Editing a helical minibinder against a bacterial YD repeat protein

The binder covers a stretch of β-strands on this bacterial YD repeat-containing protein, where isoleucine, leucine and histidine side chains lie between a short helix and several polar, partly acidic loops. The binder is a 71-residue protein with three helices.

Target: MGTRMKLHRYSPITKDWDEILHLVDQDFVKTYGTSNPILPVGHTYEPNKGLLKVYYNGRRLLSGVDYIELDDYHIHLGVGSKNEERSIQLQIGDEVYIEVYKNQYCSRGQATISGTQFYDLQKEVYDARQFRESDKPHISLDARLDEIQRQLELVYGGNSSVDIDYEYNERGQIIREIITGDHTIIREFTYYENEAPMVKGELKTETVYYTDGLGSLSQQVTREFSYDPATRRLLKTTVRGDS

Starting binder: SDLARGRSRLNDLASYMLNFPGQVSLRSAVRWYEVFAEYLDGLDLSEAQKQEFLDEFLRYKPEWERRKAAQ

Backbone model:
Amino acid sequence: MGTRMKLHRYSPITKDWDEILHLVDQDFVKTYGTSNPILPVGHTYEPNKGLLKVYYNGRRLLSGVDYIELDDYHIHLGVGSKNEERSIQLQIGDEVYIEVYKNQYCSRGQATISGTQFYDLQKEVYDARQFRESDKPHISLDARLDEIQRQLELVYGGNSSVDIDYEYNERGQIIREIITGDHTIIREFTYYENEAPMVKGELKTETVYYTDGLGSLSQQVTREFSYDPATRRLLKTTVRGDS
Amino acid sequence: SDLARGRSRLNDLASYMLNFPGQVSLRSAVRWYEVFAEYLDGLDLSEAQKQEFLDEFLRYKPEWERRKAAQ
Repeated sequence: MGTRMKLHRYSPITKDWDEILHLVDQDFVKTYGTSNPILPVGHTYEPNKGLLKVYYNGRRLLSGVDYIELDDYHIHLGVGSKNEERSIQLQIGDEVYIEVYKNQYCSRGQATISGTQFYDLQKEVYDARQFRESDKPHISLDARLDEIQRQLELVYGGNSSVDIDYEYNERGQIIREIITGDHTIIREFTYYENEAPMVKGELKTETVYYTDGLGSLSQQVTREFSYDPATRRLLKTTVRGDS
Repeated sequence: SDLARGRSRLNDLASYMLNFPGQVSLRSAVRWYEVFAEYLDGLDLSEAQKQEFLDEFLRYKPEWERRKAAQ
């Protein structure tokens, strides 16, 4: 198991913020550009809660005016609200310094855990906001639980009423199944034709589409079915999880 | 012009997503779309022009997903 919390009579000294210095050098320019770049803040944080201090060459920048907190890991420098924005053009030798506050309270006169133990607990909760290693964590644990529930509803047909519409080809075979409810699922089917005469008419592929939070087709799973031409028995299913 | 501003903002978002696909989660991409839509609403653009920018953002999604999977 991860970090065990233990009450100490005194906390070890810990830093309650993290920092990153973006030095504008040739590598920075190649990576991020110089015109209103998007920059990582170096640590996940909750946007728009006053947890960032951003400095451009020592000048404190204002969230909403000199940059926006684009998401929980990024700022977009030099942009702001549609009515109050100020472009930033970086030059080689410039510096963008960011502080991200990690720990917002420790009360004098109350029993406390050490700063290290609190940071380790925060990290454990933060890691629990992550669905897969390659994904960024959800903005909160609640957000991850909502996403898990939504995906479970998708797997179990939404647990609510659905309408299922069918489309057919000229041979009377189903080529599309449209499942409409809280979520839309589309299944498309193809069949072997003259390219495989011994198994003509057998199901060749099934492609399943799921909508995502962008409201468009995003995820698809394709199954391809292979048959023994002598017996027409299904021999192999190949599954791919991309578009 | 406001067309140029919309183009610049789209290019900033798309360029980052394609260059750093592993640093942009699906939830972040949804948030970036919402932020972009809000920005476009503040520009002097027709509804057709705004929708074309949003559609173009979405057209980057397959390549972004392909690069993300290749990480």

All structures and effects on binding here come from computation, with no experiment behind them. Each mutant is made from, and compared with, the best design so far, called the parent. Edits are always to the binder.

The first mutant combines D12→N and Y39→W. D12, in helix 1, packs against and hydrogen-bonds to the target's H76, while Y39, in helix 2, only grazes the target's E85. Predicted binding is improved, and this becomes the parent. N12 keeps the H76 contacts. W39 packs on the target's V79 and hydrogen-bonds to E85 and the G80 backbone. The larger indole probably reaches the loop better, though neither edit is tested alone.

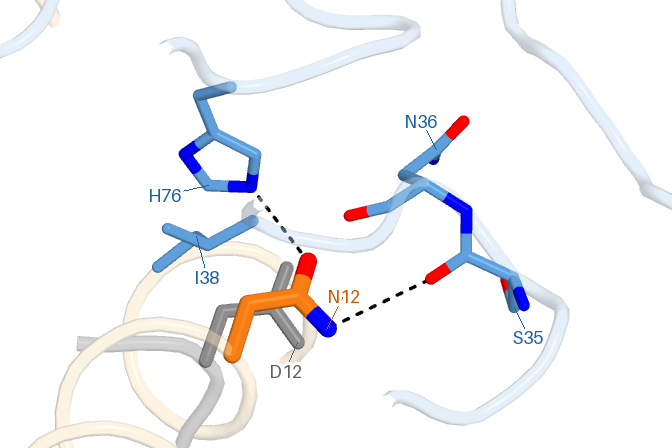
D12→N near the target's S35, N36, I38 and H76, with the old side chain gray, the new one orange and target residues blue. The close-ups each come from a single predicted structure, whose polar contacts are dashed; the text counts only contacts that most of the models share.

Q23→L and L43→A change two loop residues. Q23 brushes the target's P40, Y73 and H74, and L43 brushes its N83. The model finds this mutant far less likely to bind and cannot place it reliably. Such light contacts do not explain so large a loss.

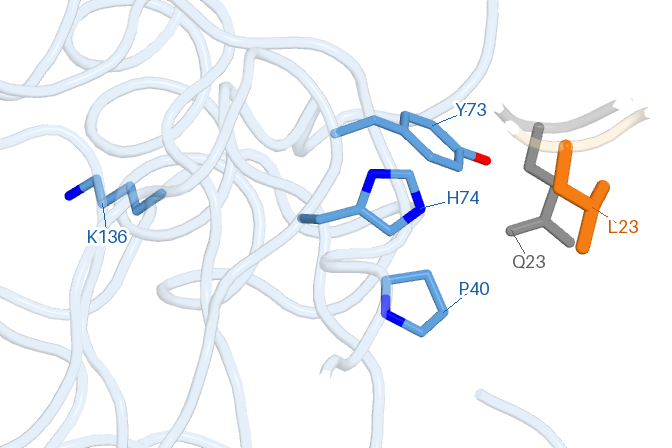
Q23→L with the target's P40, Y73, H74 and K136.

R31→L replaces a helix 2 arginine lying against the target's D71, and L43→F enlarges the residue near the target's N83. The modelled interface deteriorates. Both new residues touch the same partners, but the binder's N12 and W39 lose their hydrogen bonds to H76 and E85, even as W39 gains packing on the target's I68 and H76. Leucine may be a poorer neighbour for an aspartate than arginine is.

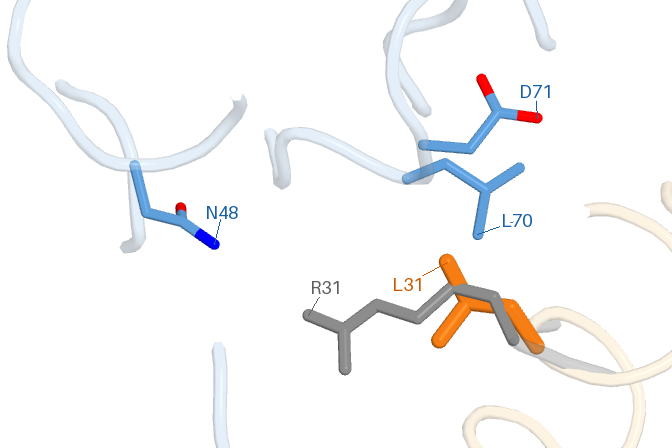
R31→L with the target's N48, L70 and D71.

Next come R5→L and A29→I. R5, in helix 1, forms a salt bridge with the target's E85, and A29, in helix 2, just reaches the target's L214. Predicted binding is sharply reduced, and no dependable pose emerges. Losing the charge pair could contribute, as could putting a β-branched residue into a helix.

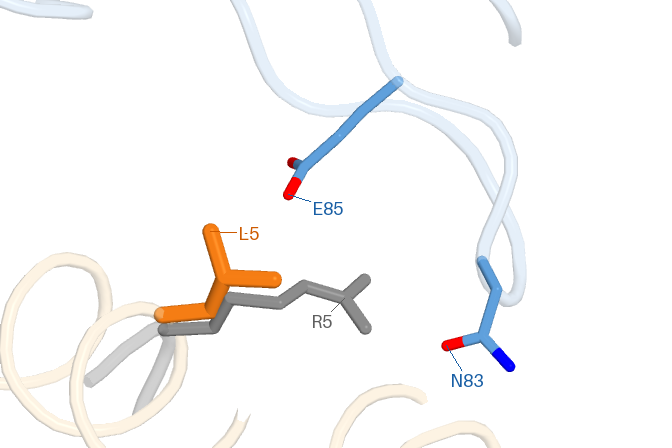
R5→L with the target's N83 and E85.

R9→P and L13→H both fall in helix 1, where R9 rests on the target's H76 and V79, and L13 on its L70. This mutant is much less likely to bind, by the model, which settles on no clear arrangement. Proline probably disrupts the helix, and histidine brings polarity to a hydrophobic contact.

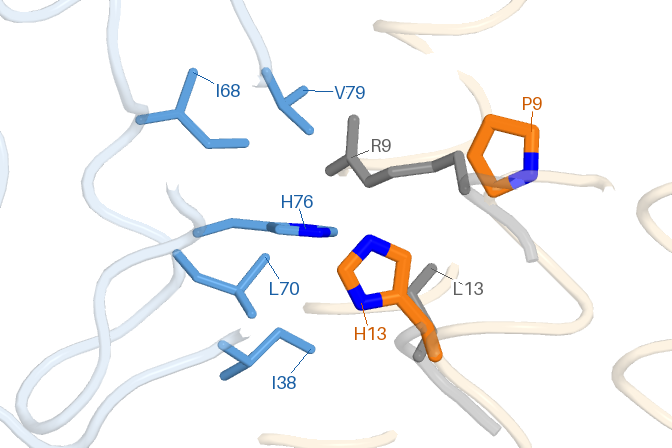
R9→P and L13→H overlaid on the parent's pose, with the target's I38, I68, L70, H76 and V79.

R5→Y and L13→Y put tyrosines in place of the salt bridge to the target's E85 and the contact with its L70. Predicted binding is reduced. Y5 packs on the target's E84, and Y13 spreads across its I38, L70 and H76, while the binder's W39 loses its bond to E85. The added packing apparently does not repay the lost polar interactions.

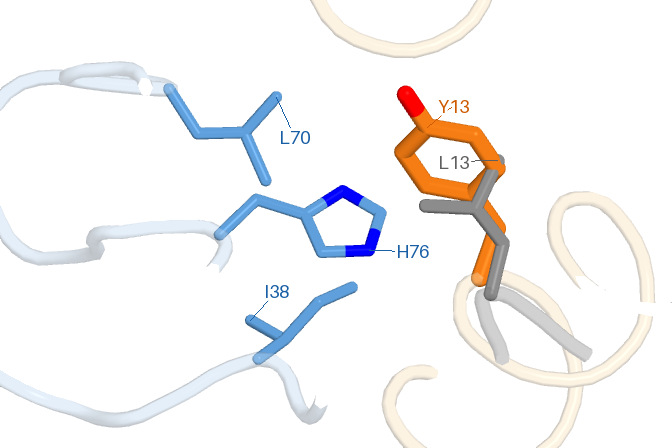
L13→Y with the target's I38, L70 and H76.

R5→T comes with K68→S. R5 pairs with the target's E85, whereas K68, in helix 3, has no lasting contact. The modelled interface deteriorates. Neither new residue holds on to the target, and the binder's N12 loses its bond to H76. Threonine is short and uncharged, which makes the missing salt bridge the likelier cause.

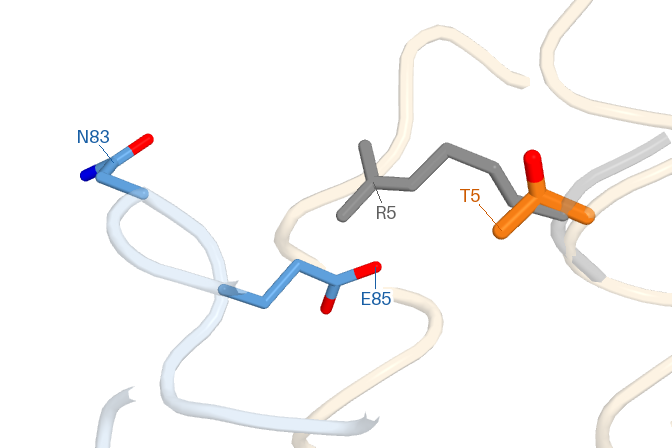
R5→T with the target's N83 and E85.

S25→I changes a loop serine with no persistent partner, and L26→K changes a helix 2 leucine that lies against the target's D212. Predicted binding falls steeply, leaving no trustworthy pose. The old contacts offer little explanation, since lysine might be expected to suit an aspartate. The turn into helix 2 may need the serine.

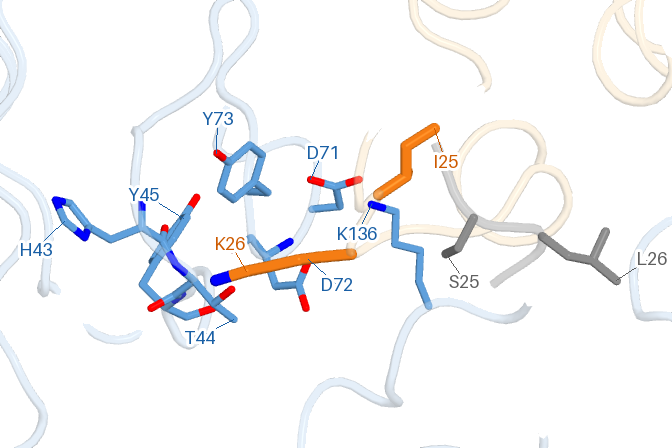
S25→I and L26→K overlaid on the parent's pose, with the target's H43, T44, Y45, D71, D72, Y73 and K136.

In N12→H with A29→M, the outgoing asparagine hydrogen-bonds to the target's H76 and the alanine skims its L214. By the model, the mutant is less likely to bind. H12 still packs on H76 but bonds instead to the target backbone at S35 and N36, and M29 packs on L214. The H76 hydrogen bond may be worth more than these replacements.

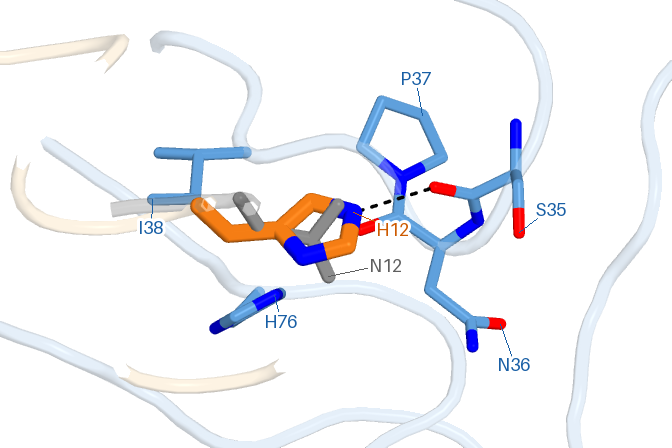
N12→H with the target's S35, N36, P37, I38 and H76.

R5→L returns, now with V35→W. R5 has its salt bridge to the target's E85, and V35, in helix 2, lightly touches the target's I68 and L70. Predicted binding is reduced. L5 makes no stable contact, while W35 covers the target's I68, L70, H76 and V79, and the binder's R27 picks up the target's Y126, D127 and Q130. However, the binder's L13 leaves L70 and W39 loses E85, so the tryptophan may crowd its neighbours. A pose survives here, suggesting that R5→L alone does not explain the earlier collapse with A29→I.

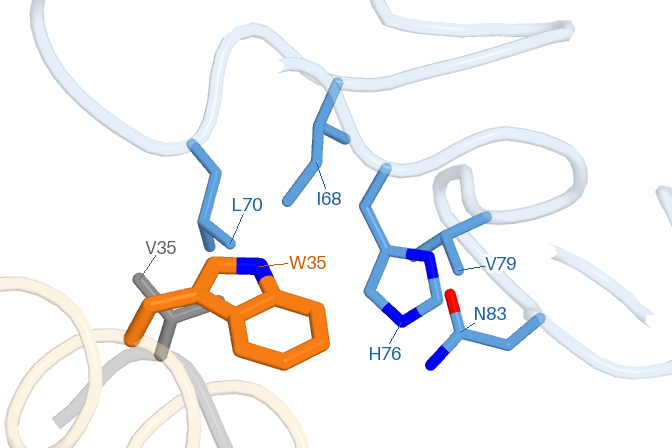
V35→W with the target's I68, L70, H76, V79 and N83.

Y33→Q and G42→A both alter helix 2. Y33 packs on the target's L214, and the G42 backbone hydrogen-bonds to its N83. The modelled interface deteriorates and the binder shifts. Q33 has no regular partner, and A42 merely brushes the target's K82 and N83. The binder's N12 also loses its H76 bond, and V30 leaves the target's G213 and L214. The added methyl may hinder a close approach to the N83 loop.

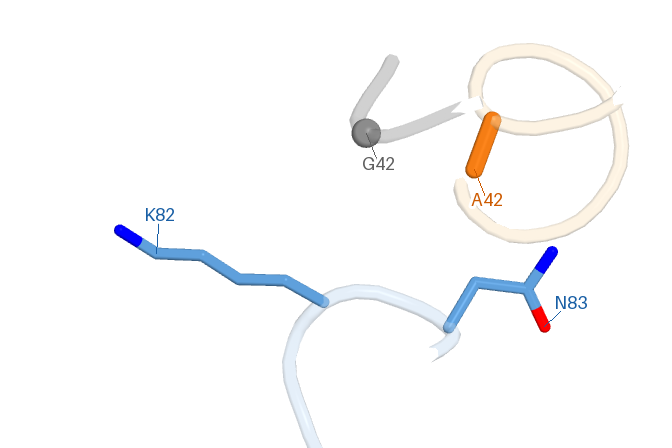
G42→A with the target's K82 and N83.

R9→F is paired with L26→D. R9 lies on the target's H76 and V79, and L26 on its D212. This mutant is more likely to bind, by the model, and takes over as parent. F9 extends across the target's I68, L70, H76 and V79, a largely nonpolar patch that plausibly suits a ring better than a charge. The binder's N12 gains packing on the target's I38. D26 has no steady partner, and the binder's V30 and Y33 leave the target's L214, so those contacts look dispensable.

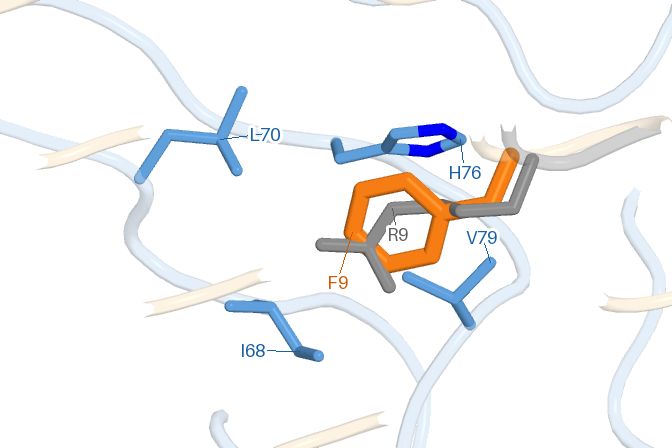
R9→F with the target's I68, L70, H76 and V79.

F9→Y adds a hydroxyl to the ring on that patch, and S28→N changes a helix 2 serine that packs against and hydrogen-bonds to the target's D71. The modelled interface improves, and both edits are kept. Y9 retains I68, H76 and V79 but not L70, and N28 preserves the D71 contacts. The binder's N12 and L13 lose packing on H76 and L70, respectively. These contacts do not account for the gain.

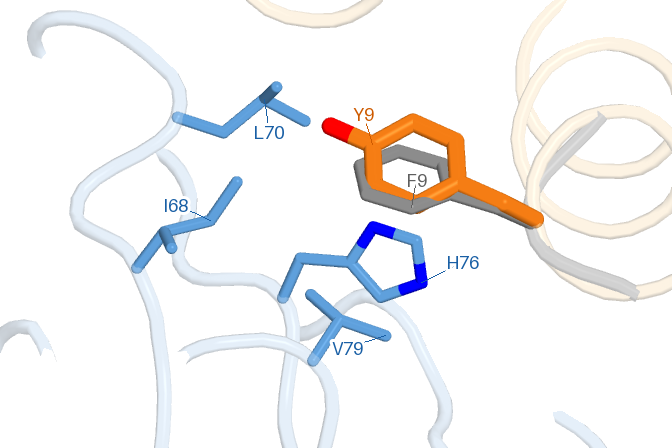
F9→Y with the target's I68, L70, H76 and V79.

F20→Q replaces a loop phenylalanine resting on the target's T31 and Y32, and R27→Y replaces a helix 2 arginine with no consistent contact. Predicted binding is improved, making this the parent. Q20 keeps only T31, but Y27 packs on the target's D72 and Q122 and hydrogen-bonds to Q122. The binder's N28 adds a bond to D72, and its Q23 a backbone hydrogen bond to the target's H74. Better anchoring at the start of helix 2 is the likely benefit.

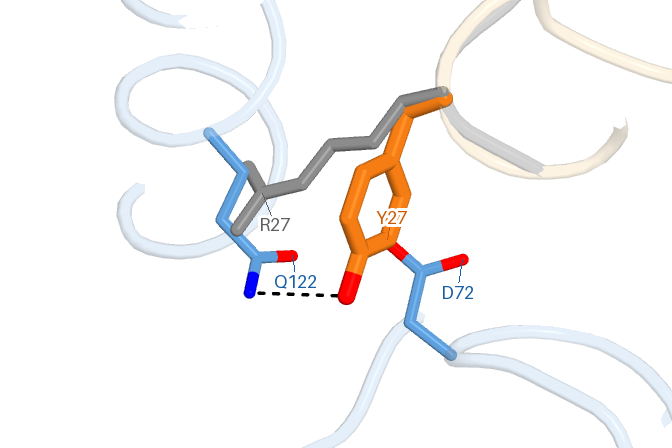
R27→Y with the target's D72 and Q122, the old binder overlaid on the new pose.

Y16→F and Q20→A trim two side chains. Y16, in helix 1, packs on the target's Y32, I38 and H74 and hydrogen-bonds to H74, while Q20 touches its T31. Predicted binding is greatly reduced. F16 keeps the packing but loses the hydrogen bond, and A20 loses T31. The binder's R5 trades contacts with the target's S81 and E84 for the E85 salt bridge. The tyrosine hydroxyl probably matters, though Q20→A may share the blame.

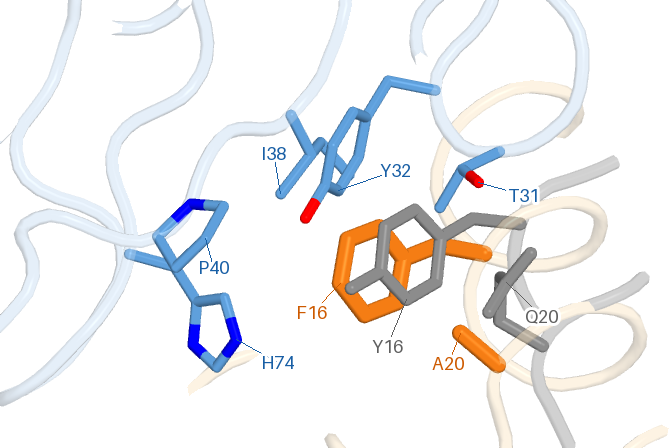
Y16→F and Q20→A with the target's T31, Y32, I38, P40 and H74.

Y9→R and N28→S restore two starting residues. Y9 sits on the target's I68, H76 and V79, and N28 bonds to its D71 and D72. The modelled interface deteriorates badly, and the pose moves. R9 holds only V79, S28 bonds only to D71, and the binder's R5 leaves the target's S81 and K82 for E85. This fits the ring and the amide being useful, without separating their contributions.

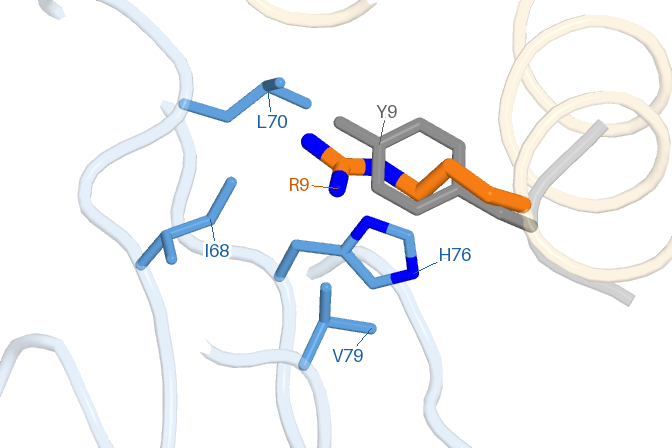
Y9→R with the target's I68, L70, H76 and V79.

The best design overall is the mutant that introduced F20→Q and R27→Y. It also carries R9→Y, D12→N, L26→D, S28→N and Y39→W. Its modelled interface is confident, and it is predicted to be far more likely to bind than the starting design.

Final binder: SDLARGRSYLNNLASYMLNQPGQVSDYNAVRWYEVFAEWLDGLDLSEAQKQEFLDEFLRYKPEWERRKAAQ

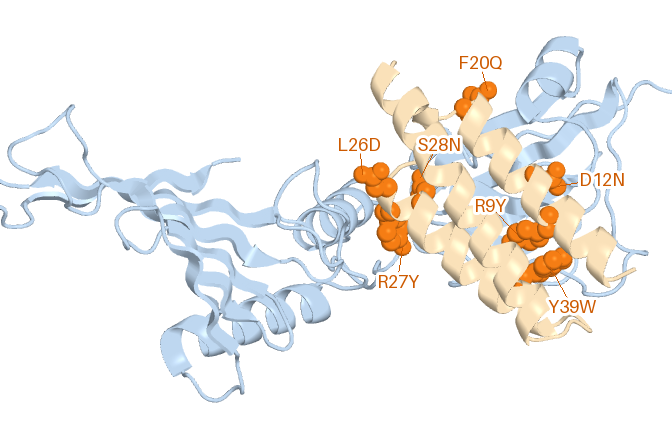
The final complex, with the target pale blue, the binder pale orange and side chains that differ from the start as orange spheres.

The predictions favor aromatic side chains over the target's strands and the adjoining loop: binder Y9 on I68, H76 and V79, Y16 on Y32, I38 and H74, and W39 on V79. The binder's W32, never edited, covers the target's I38, L70, D71 and H74. They also favor hydrogen-bonding groups at the polar spots: binder N12 for H76, the Y16 hydroxyl for H74, N28 for D71 and D72, and Y27 for Q122. Arginine is preferred at binder position 5, beside the target loop from S81 to E85, since every mutant replacing it fares worse.

Because the edits come in pairs, these preferences are inferences. With that caveat, the predictions argue against proline or arginine at binder position 9, against replacing G42, and against extra bulk at 13 or 35 that comes with a loss of polar contacts. Even lightly engaged binder loop residues, such as Q23 and S25, look risky to swap for hydrophobic ones.